The target was a BACK domain-containing protein from Ciona savignyi.

Target sequence: MLQIKYVKDYCVGFLKDTLEVGNCLIVRAFAQMYNISELVTHCDNFFLDNFELVLNGPDFKELNPDETEALIRMAKTSDSSSEEMIFRSIMNWVKHDLENRQQFFKRFFQLIDIKKLPTSFLKVIKKTEWTWM

Starting binder: MSISEKIEKYLEELEKAIENGDIEKIKELMKYYDYWLFKLVEIVKKTRKKRYIKILQGLLAALEKAAEILSS

The predicted pose of the binder on its target:
């Protein structure tokens, strides 16, 4: 008889060792699907050490709004996070499917500390992105 | 046919059997599920590629469905 618990436990062991920037989010989704909190925690720690590379990757753009918010909030807990990088990540996520995602920009913008953004950066964004913001 | 192609073929056959409700085929395929699962795990560990992790997710989902069908 197949015992799903045994298979899940076996997978936890080797998936921890296989984590890379390019597979982090898929392994995390796997862990969430099977309620493997230890593996989710491990993926989150890996994400905190590598969040700029993960947020700039293609898999980030495929996340739903709740998953995206969770990762943005997690990235902001890092002492090494850049508010400009986080804002760019939000814009990139929204623009990946602007028709369906534009409504979430206001929600995610509330996560941004506007005082940490350079004035020159804000001027460029206002000129290039104002039509959809 | 490479080992990875054989694994994908096994998964396709299992998914078809599940979709068709073919209980006898499911029973046949489930006799050796651990062989294919273990081979796929070896590929994931060696390559670390998300393609094979996605196949692993699909295989585990199919195995769970098959086990549920066979236990009812």

All structures and binding effects described here were computed, and none were measured.

## Design 1: Met30Lys and Leu56Arg

Carrying Met30Lys and Leu56Arg, the binder formed a weaker predicted interaction with the target than the starting design, which remained the current lead. Met30, on the binder's second helix, had rested against target Leu2, and Leu56, on its third helix, against target Phe14. The variant could not be placed reliably. Both edits put a positive charge against a nonpolar partner, a plausible cost at either site.

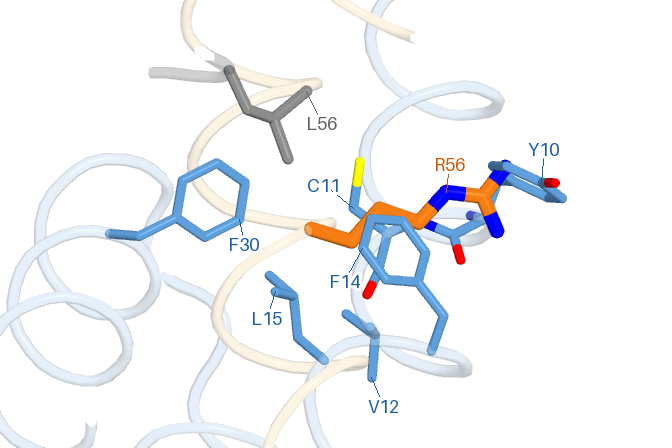
Leu56Arg is overlaid on the earlier pose near target Cys11, Phe14 and Leu15, with the old side chain gray, the new one orange and target residues blue. These views use one predicted model apiece and draw its polar contacts as dashes; only those that persist from model to model count as bonds in the text.

## Design 2: Lys50Arg and Leu56Ala

The variant with Lys50Arg and Leu56Ala was predicted to bind worse and was set aside. On the third helix, binder Lys50 had formed a salt bridge with target Asp59, while Leu56 had touched target Phe14. No dependable pose emerged. Arginine keeps the positive charge, whereas alanine gives up most of leucine's nonpolar surface, so lost packing was a reasonable but untested explanation.

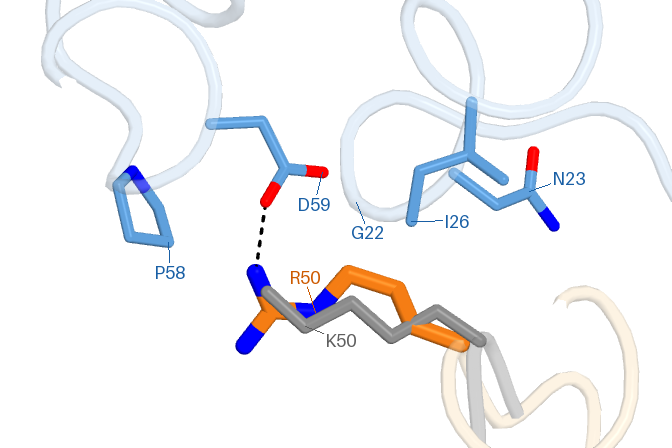
Lys50Arg is shown with target Asn23, Ile26 and Asp59.

## Design 3: Phe38Tyr and Val41Glu

When introduced into the second helix, Phe38Tyr and Val41Glu greatly improved predicted binding, and both entered the current lead. Binder Glu41 kept valine's contacts with target Tyr10 and Phe14 and added a hydrogen bond to that tyrosine. Glutamate can lay its methylene groups against a ring while its carboxylate accepts a bond from a hydroxyl.

Binder Tyr38 only grazed target Tyr10, where phenylalanine had packed. Elsewhere, binder Leu37, Lys45 and Leu56 gained contacts with target Tyr10, Thr18 and Cys11, respectively. Neither edit was tested alone.

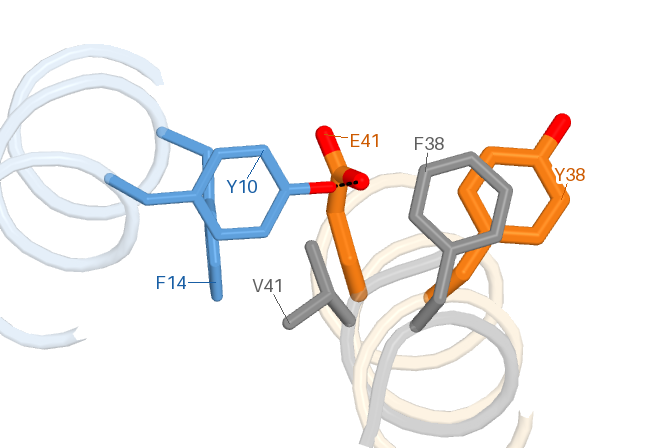
Val41Glu and Phe38Tyr are shown with target Tyr10 and Phe14.

## Design 4: Glu41Asn and Leu60Gln

With Glu41Asn and Leu60Gln, the target was expected to be held far more weakly than by the current lead, and neither edit was kept. Binder Leu60, on the third helix, had sat among target Val7, Lys8, Phe30 and Tyr34. The new arrangement was uncertain, but a polar amide probably suited this largely nonpolar patch poorly. The shorter Asn41 may also have failed to reproduce glutamate's hydrogen bond to target Tyr10.

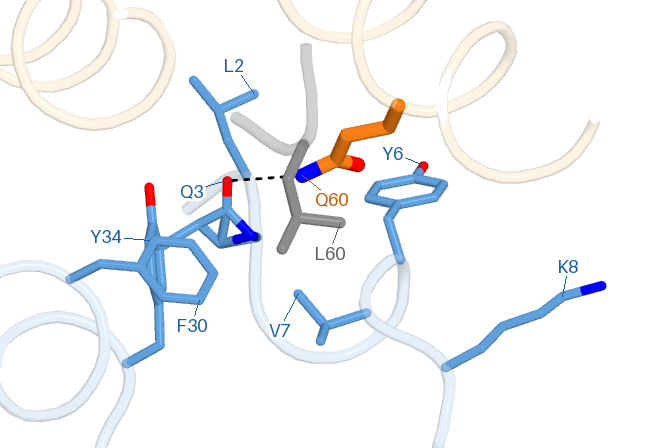
Leu60Gln is shown with target Val7, Lys8, Phe30 and Tyr34.

## Design 5: Lys45Pro and Ala61Lys

Per the model, Lys45Pro and Ala61Lys sharply lowered affinity, and the current lead stood. Binder Lys45 had lain along target Phe14 and Thr18, and Ala61 had shared a backbone hydrogen bond with target Tyr34. The variant's contacts could not be assigned with confidence. Proline lacks an amide hydrogen and may have distorted the second helix, while lysine may have crowded the third helix's approach to the target.

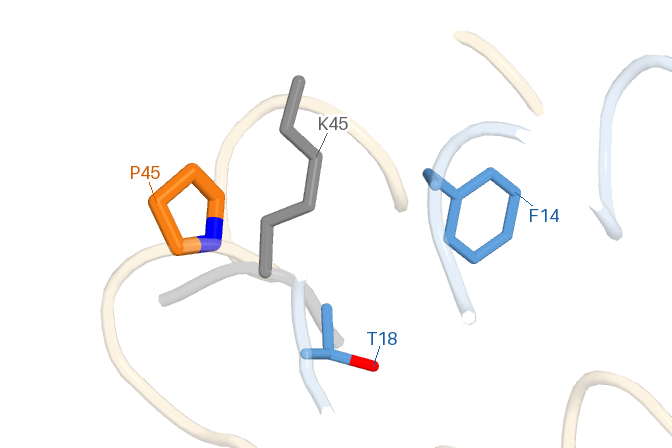
Lys45Pro is overlaid on the earlier pose beside target Phe14 and Thr18.

## Design 6: Lys45Ser and Glu64Lys

Carrying Lys45Ser and Glu64Lys, the binder formed a much weaker modelled interaction than the current lead, and the pair was dropped. Binder Glu64, on the third helix, had touched target Ile4 and formed a salt bridge with target Lys8. Although no trustworthy pose was obtained, the charge reversal would be expected to turn that attraction into repulsion. Serine also offered little to replace lysine's long chain against target Phe14 and Thr18.

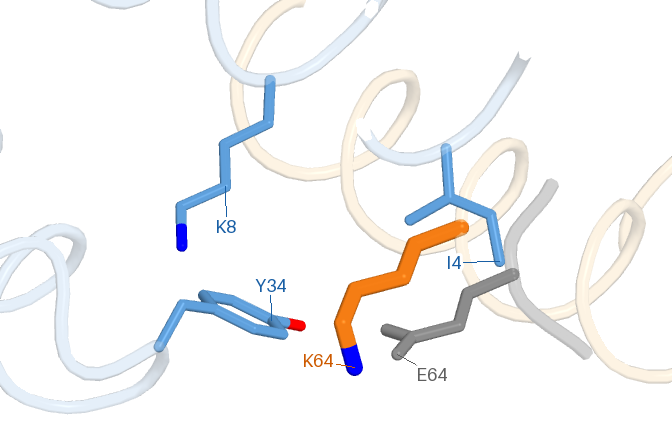
Glu64Lys is shown with target Ile4, Lys8 and Tyr34.

## Design 7: Leu37Met and Glu41Gln

The variant with Leu37Met and Glu41Gln was predicted to bind far worse and was not retained. On the second helix, binder Met37 met target Val7, where leucine had met target Tyr10. Binder Gln41 still lay against target Tyr10 and Phe14 but made no hydrogen bond, perhaps because an amide is a weaker acceptor than a carboxylate. The losses extended further: binder Lys45 left target Thr18, and binder Gln57 lost its contact with target Met33 and its backbone hydrogen bond with target Tyr34.

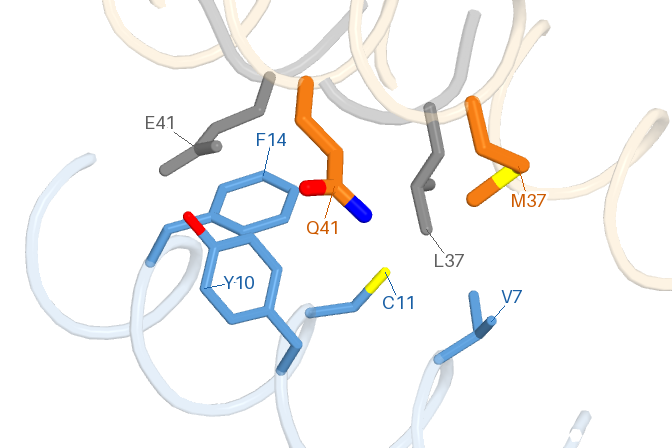
Glu41Gln and Leu37Met are shown with target Val7, Tyr10, Cys11 and Phe14.

## Design 8: Glu41Ala, Ile53Val and Leu56Phe

Introduced together, Glu41Ala, Ile53Val and Leu56Phe greatly improved computed binding, and this design became the current lead. Binder Ala41 gave up the hydrogen bond and packing with target Tyr10 but kept target Phe14. On the third helix, Val53 retained target Asn23 and Ile26 and lost Val27. Binder Phe56 met target Cys11, Phe14 and Leu15, as leucine had, now with a broad aromatic ring.

Binder Tyr33, Leu37 and Tyr38 gained packing on target Val7, Cys11 and Tyr10, respectively. Binder Lys45 and Arg48 lost target Thr18, and the arginine also lost a backbone hydrogen bond with target Asn23. A larger side chain paired with smaller ones may have let the helices settle more snugly, though no single edit could be credited. The hydrogen bond at position 41 was evidently dispensable in this setting.

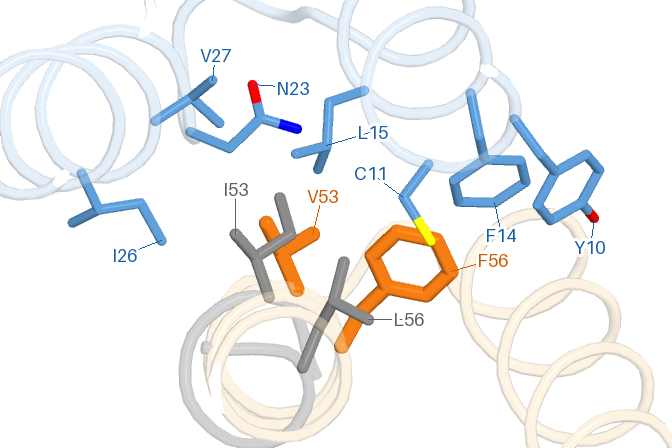
Leu56Phe and Ile53Val are shown with target Cys11, Phe14, Leu15, Asn23, Ile26 and Val27.

## Design 9: Phe56Leu and Leu60His

With Phe56Leu and Leu60His, the predicted hold on the target was far weaker, so the current lead was unchanged. The edits removed the ring lying on target Cys11, Phe14 and Leu15 and put a polar imidazole where binder Leu60 had met target Cys11 and Phe30. The model settled on no convincing complex. Poorer nonpolar packing at these adjoining sites was a likely cause.

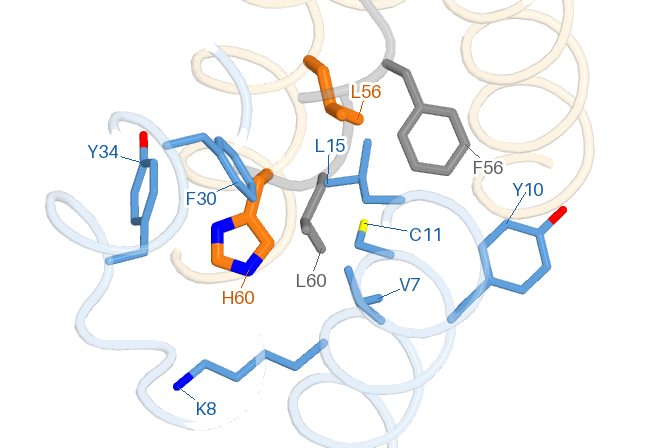
Leu60His and Phe56Leu are shown with target Cys11, Leu15 and Phe30.

## Design 10: Glu5Lys and Gln57Met

According to the model, Glu5Lys and Gln57Met raised affinity, and both passed into the current lead. Binder position 5, on the first helix, had no steady target contact before or after. On the third helix, Met57 kept glutamine's contacts with target Leu15 and Phe30 and also reached Ile26 and Val27, while binder Val53 lost target Asn23 and Ile26. A flexible nonpolar chain plausibly suited this hydrophobic patch better than an amide, although an indirect contribution from Glu5Lys could not be excluded.

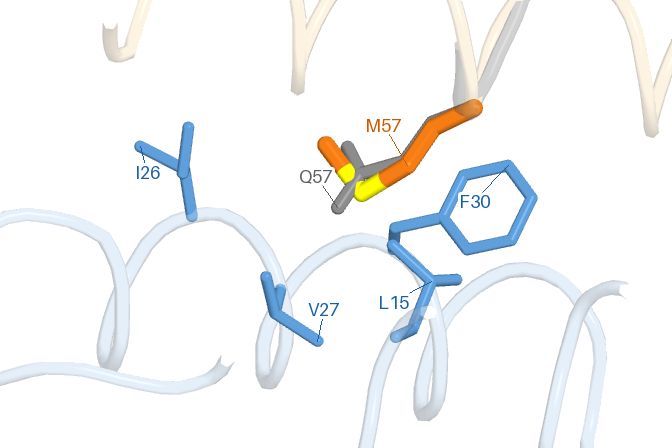
Gln57Met is shown with target Leu15, Ile26, Val27 and Phe30.

## Design 11: Leu37Phe and Arg48Lys

Carrying Leu37Phe and Arg48Lys, the binder made a far weaker predicted interaction than the current lead, and both edits were discarded. Binder Phe37 kept target Tyr10 and Cys11 and added Val7. In the loop between the second and third helices, Lys48 touched target Glu20 without arginine's salt bridge and made a backbone hydrogen bond with target Asn23.

Binder Val53 regained target Asn23 and Ile26, but binder Met30 lost target Leu2. The missing salt bridge, or a shift forced by the bulkier ring, may have outweighed the added contacts.

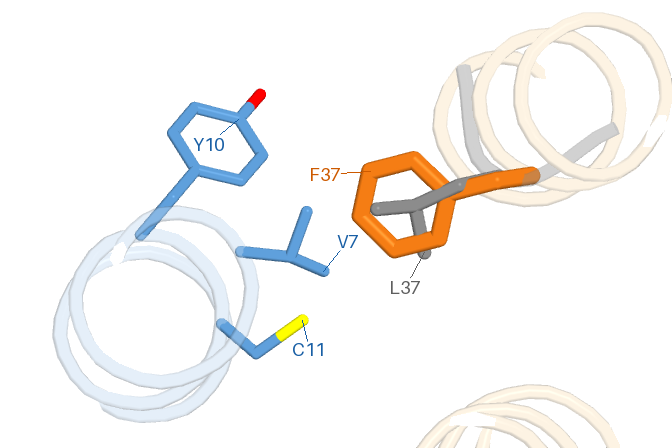
Leu37Phe is shown with target Val7, Tyr10 and Cys11.

## Design 12: Arg48Pro, Leu60Asp and Ala61Pro

The variant with Arg48Pro, Leu60Asp and Ala61Pro bound far worse in the prediction and went no further. Its placement was unreliable, but each edit carried a chemical liability. Binder Pro48 could not form a salt bridge with target Glu20, and Asp60 brought a charge to the site facing target Cys11 and Phe30. Pro61, replacing an alanine that had touched target Tyr34, risked kinking the third helix.

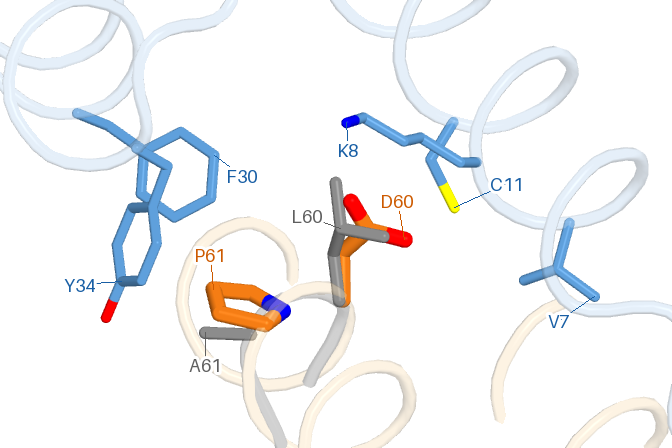
Leu60Asp and Ala61Pro are overlaid on the earlier pose near target Cys11, Phe30 and Tyr34.

## Design 13: Ala41Leu and Arg48Lys

When introduced into the current lead, Ala41Leu and Arg48Lys severely impaired modelled binding, and neither was carried forward. Binder Ala41 had rested on target Phe14, and Arg48 had paired with target Glu20. No reliable structure showed what replaced these contacts. Leucine may have been too bulky now that binder Phe56 lay on the same target ring, and lysine may again have missed the salt bridge.

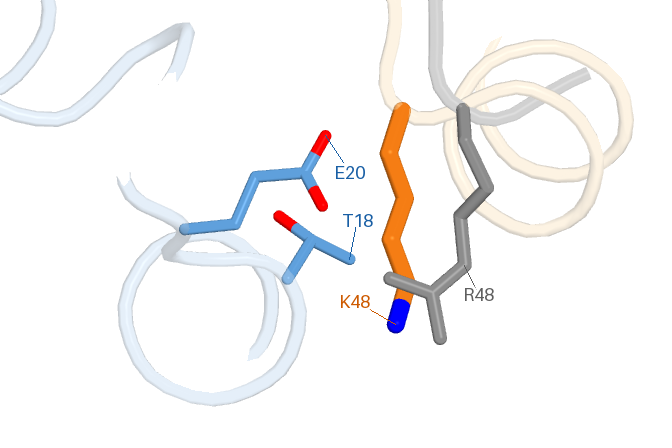
Arg48Lys is shown with target Thr18 and Glu20.

## Design 14: Arg48Gln and Leu63Val

With Arg48Gln and Leu63Val, the target was expected to be held about equally tightly, and the current lead stayed. Binder Gln48 merely brushed target Glu20. On the third helix, Leu63 had only skimmed target Ile4 and Val7, and valine skimmed Ile4 alone. Binder Tyr33 moved from target Leu2 to Ile4, while binder Met30 and Leu37 lost target Leu2 and Tyr10, respectively.

The salt bridge thus disappeared at no evident net cost, suggesting that its loss alone did not explain the Arg48Lys designs.

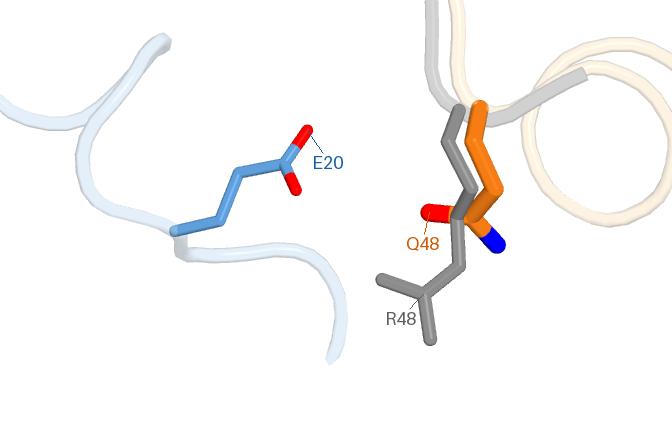
Arg48Gln is shown with target Glu20.

## Design 15: Val44Ile and Glu64Phe

Per the model, Val44Ile and Glu64Phe left affinity about the same, and they were not adopted. On the second helix, binder Ile44 kept target Phe14 and added Thr18. Binder Phe64 still lay against target Lys8 but traded the salt bridge and the contact with target Ile4 for packing on target Tyr34 and Ile36. Binder Ala61 gained target Phe30, and binder Leu63 gained target Ile4 and Val7. The added nonpolar contact may have offset the lost charge pair.

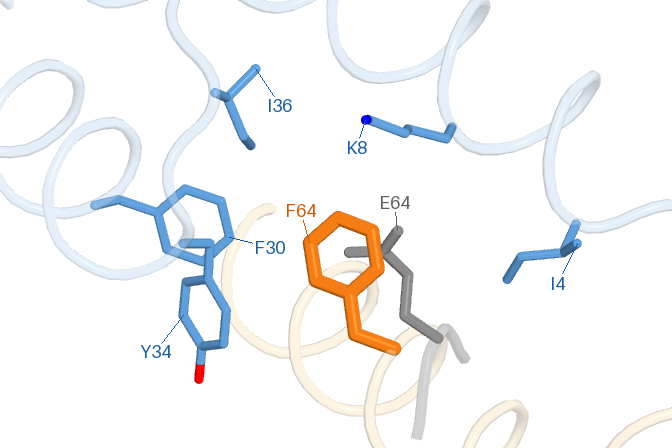
Glu64Phe is shown with target Ile4, Lys8, Tyr34 and Ile36.

## Design 16: Ala41Val and Met57Phe

Carrying Ala41Val and Met57Phe, the binder formed a much weaker computed interaction than the current lead, and the edits were left out. Binder Val41 touched target Phe14, as alanine had. Binder Phe57 kept target Leu15, Val27 and Phe30, lost Ile26, and reached Ala31, Tyr34, Ile36 and Leu39.

Other contacts shifted too. Binder Lys54 moved from target Ile26 to Phe30, and binder Leu60 from target Phe30 to Lys8. Binder Leu37 lost target Tyr10, while Arg48 gained a hydrogen bond to the backbone of target Thr18. Extra bulk at either edited site may have displaced better packing, but the contacts did not settle the cause.

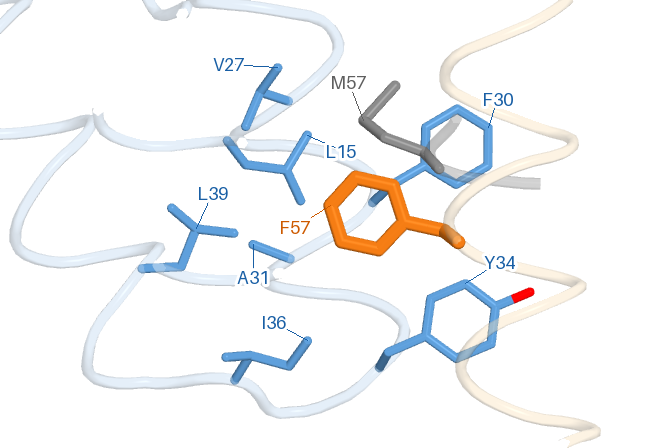
Met57Phe is shown with target Leu15, Val27, Phe30, Tyr34 and Leu39.

## The resulting binder

Design 10 was the best overall, with far better predicted binding than the starting design. It differed from the start by Glu5Lys, Phe38Tyr, Val41Ala, Ile53Val, Leu56Phe and Gln57Met, and its interface was modelled with confidence.

Final binder: MSISKKIEKYLEELEKAIENGDIEKIKELMKYYDYWLYKLAEIVKKTRKKRYVKIFMGLLAALEKAAEILSS

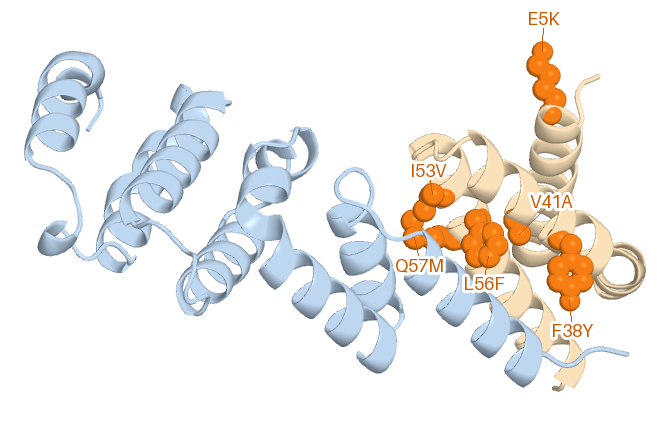
The whole final complex is shown with the target pale blue, the binder pale orange and the side chains that differ from the start as orange spheres.

## What the target asked of a binder

The predictions favored a largely nonpolar face built from the binder's second and third helices. On the third, they favored aromatic Phe56 against target Cys11, Phe14 and Leu15, flexible Met57 against target Leu15, Ile26, Val27 and Phe30, and aliphatic Leu60 against target Cys11 and Phe30. On the second, they favored Leu37 and Tyr38 on target Tyr10 and, once Phe56 was present, a small Ala41 joining Val44 and Lys45 around target Phe14. Binder Met30, Tyr33 and Ala67 covered target Leu2.

Binder Arg48, Lys50 and Glu64 formed salt bridges with target Glu20, Asp59 and Lys8, respectively. Some of this pairing appeared replaceable, since designs with Gln48 or Phe64 fared about as well.

Because edits always came in groups, the cautions remained inferences. The predictions favored avoiding polar or charged residues at binder position 60, small or charged ones at 56, lysine at 48 or 64, proline within the contact helices, and further bulk at 37, 41 or 57, even where it reached more of the target.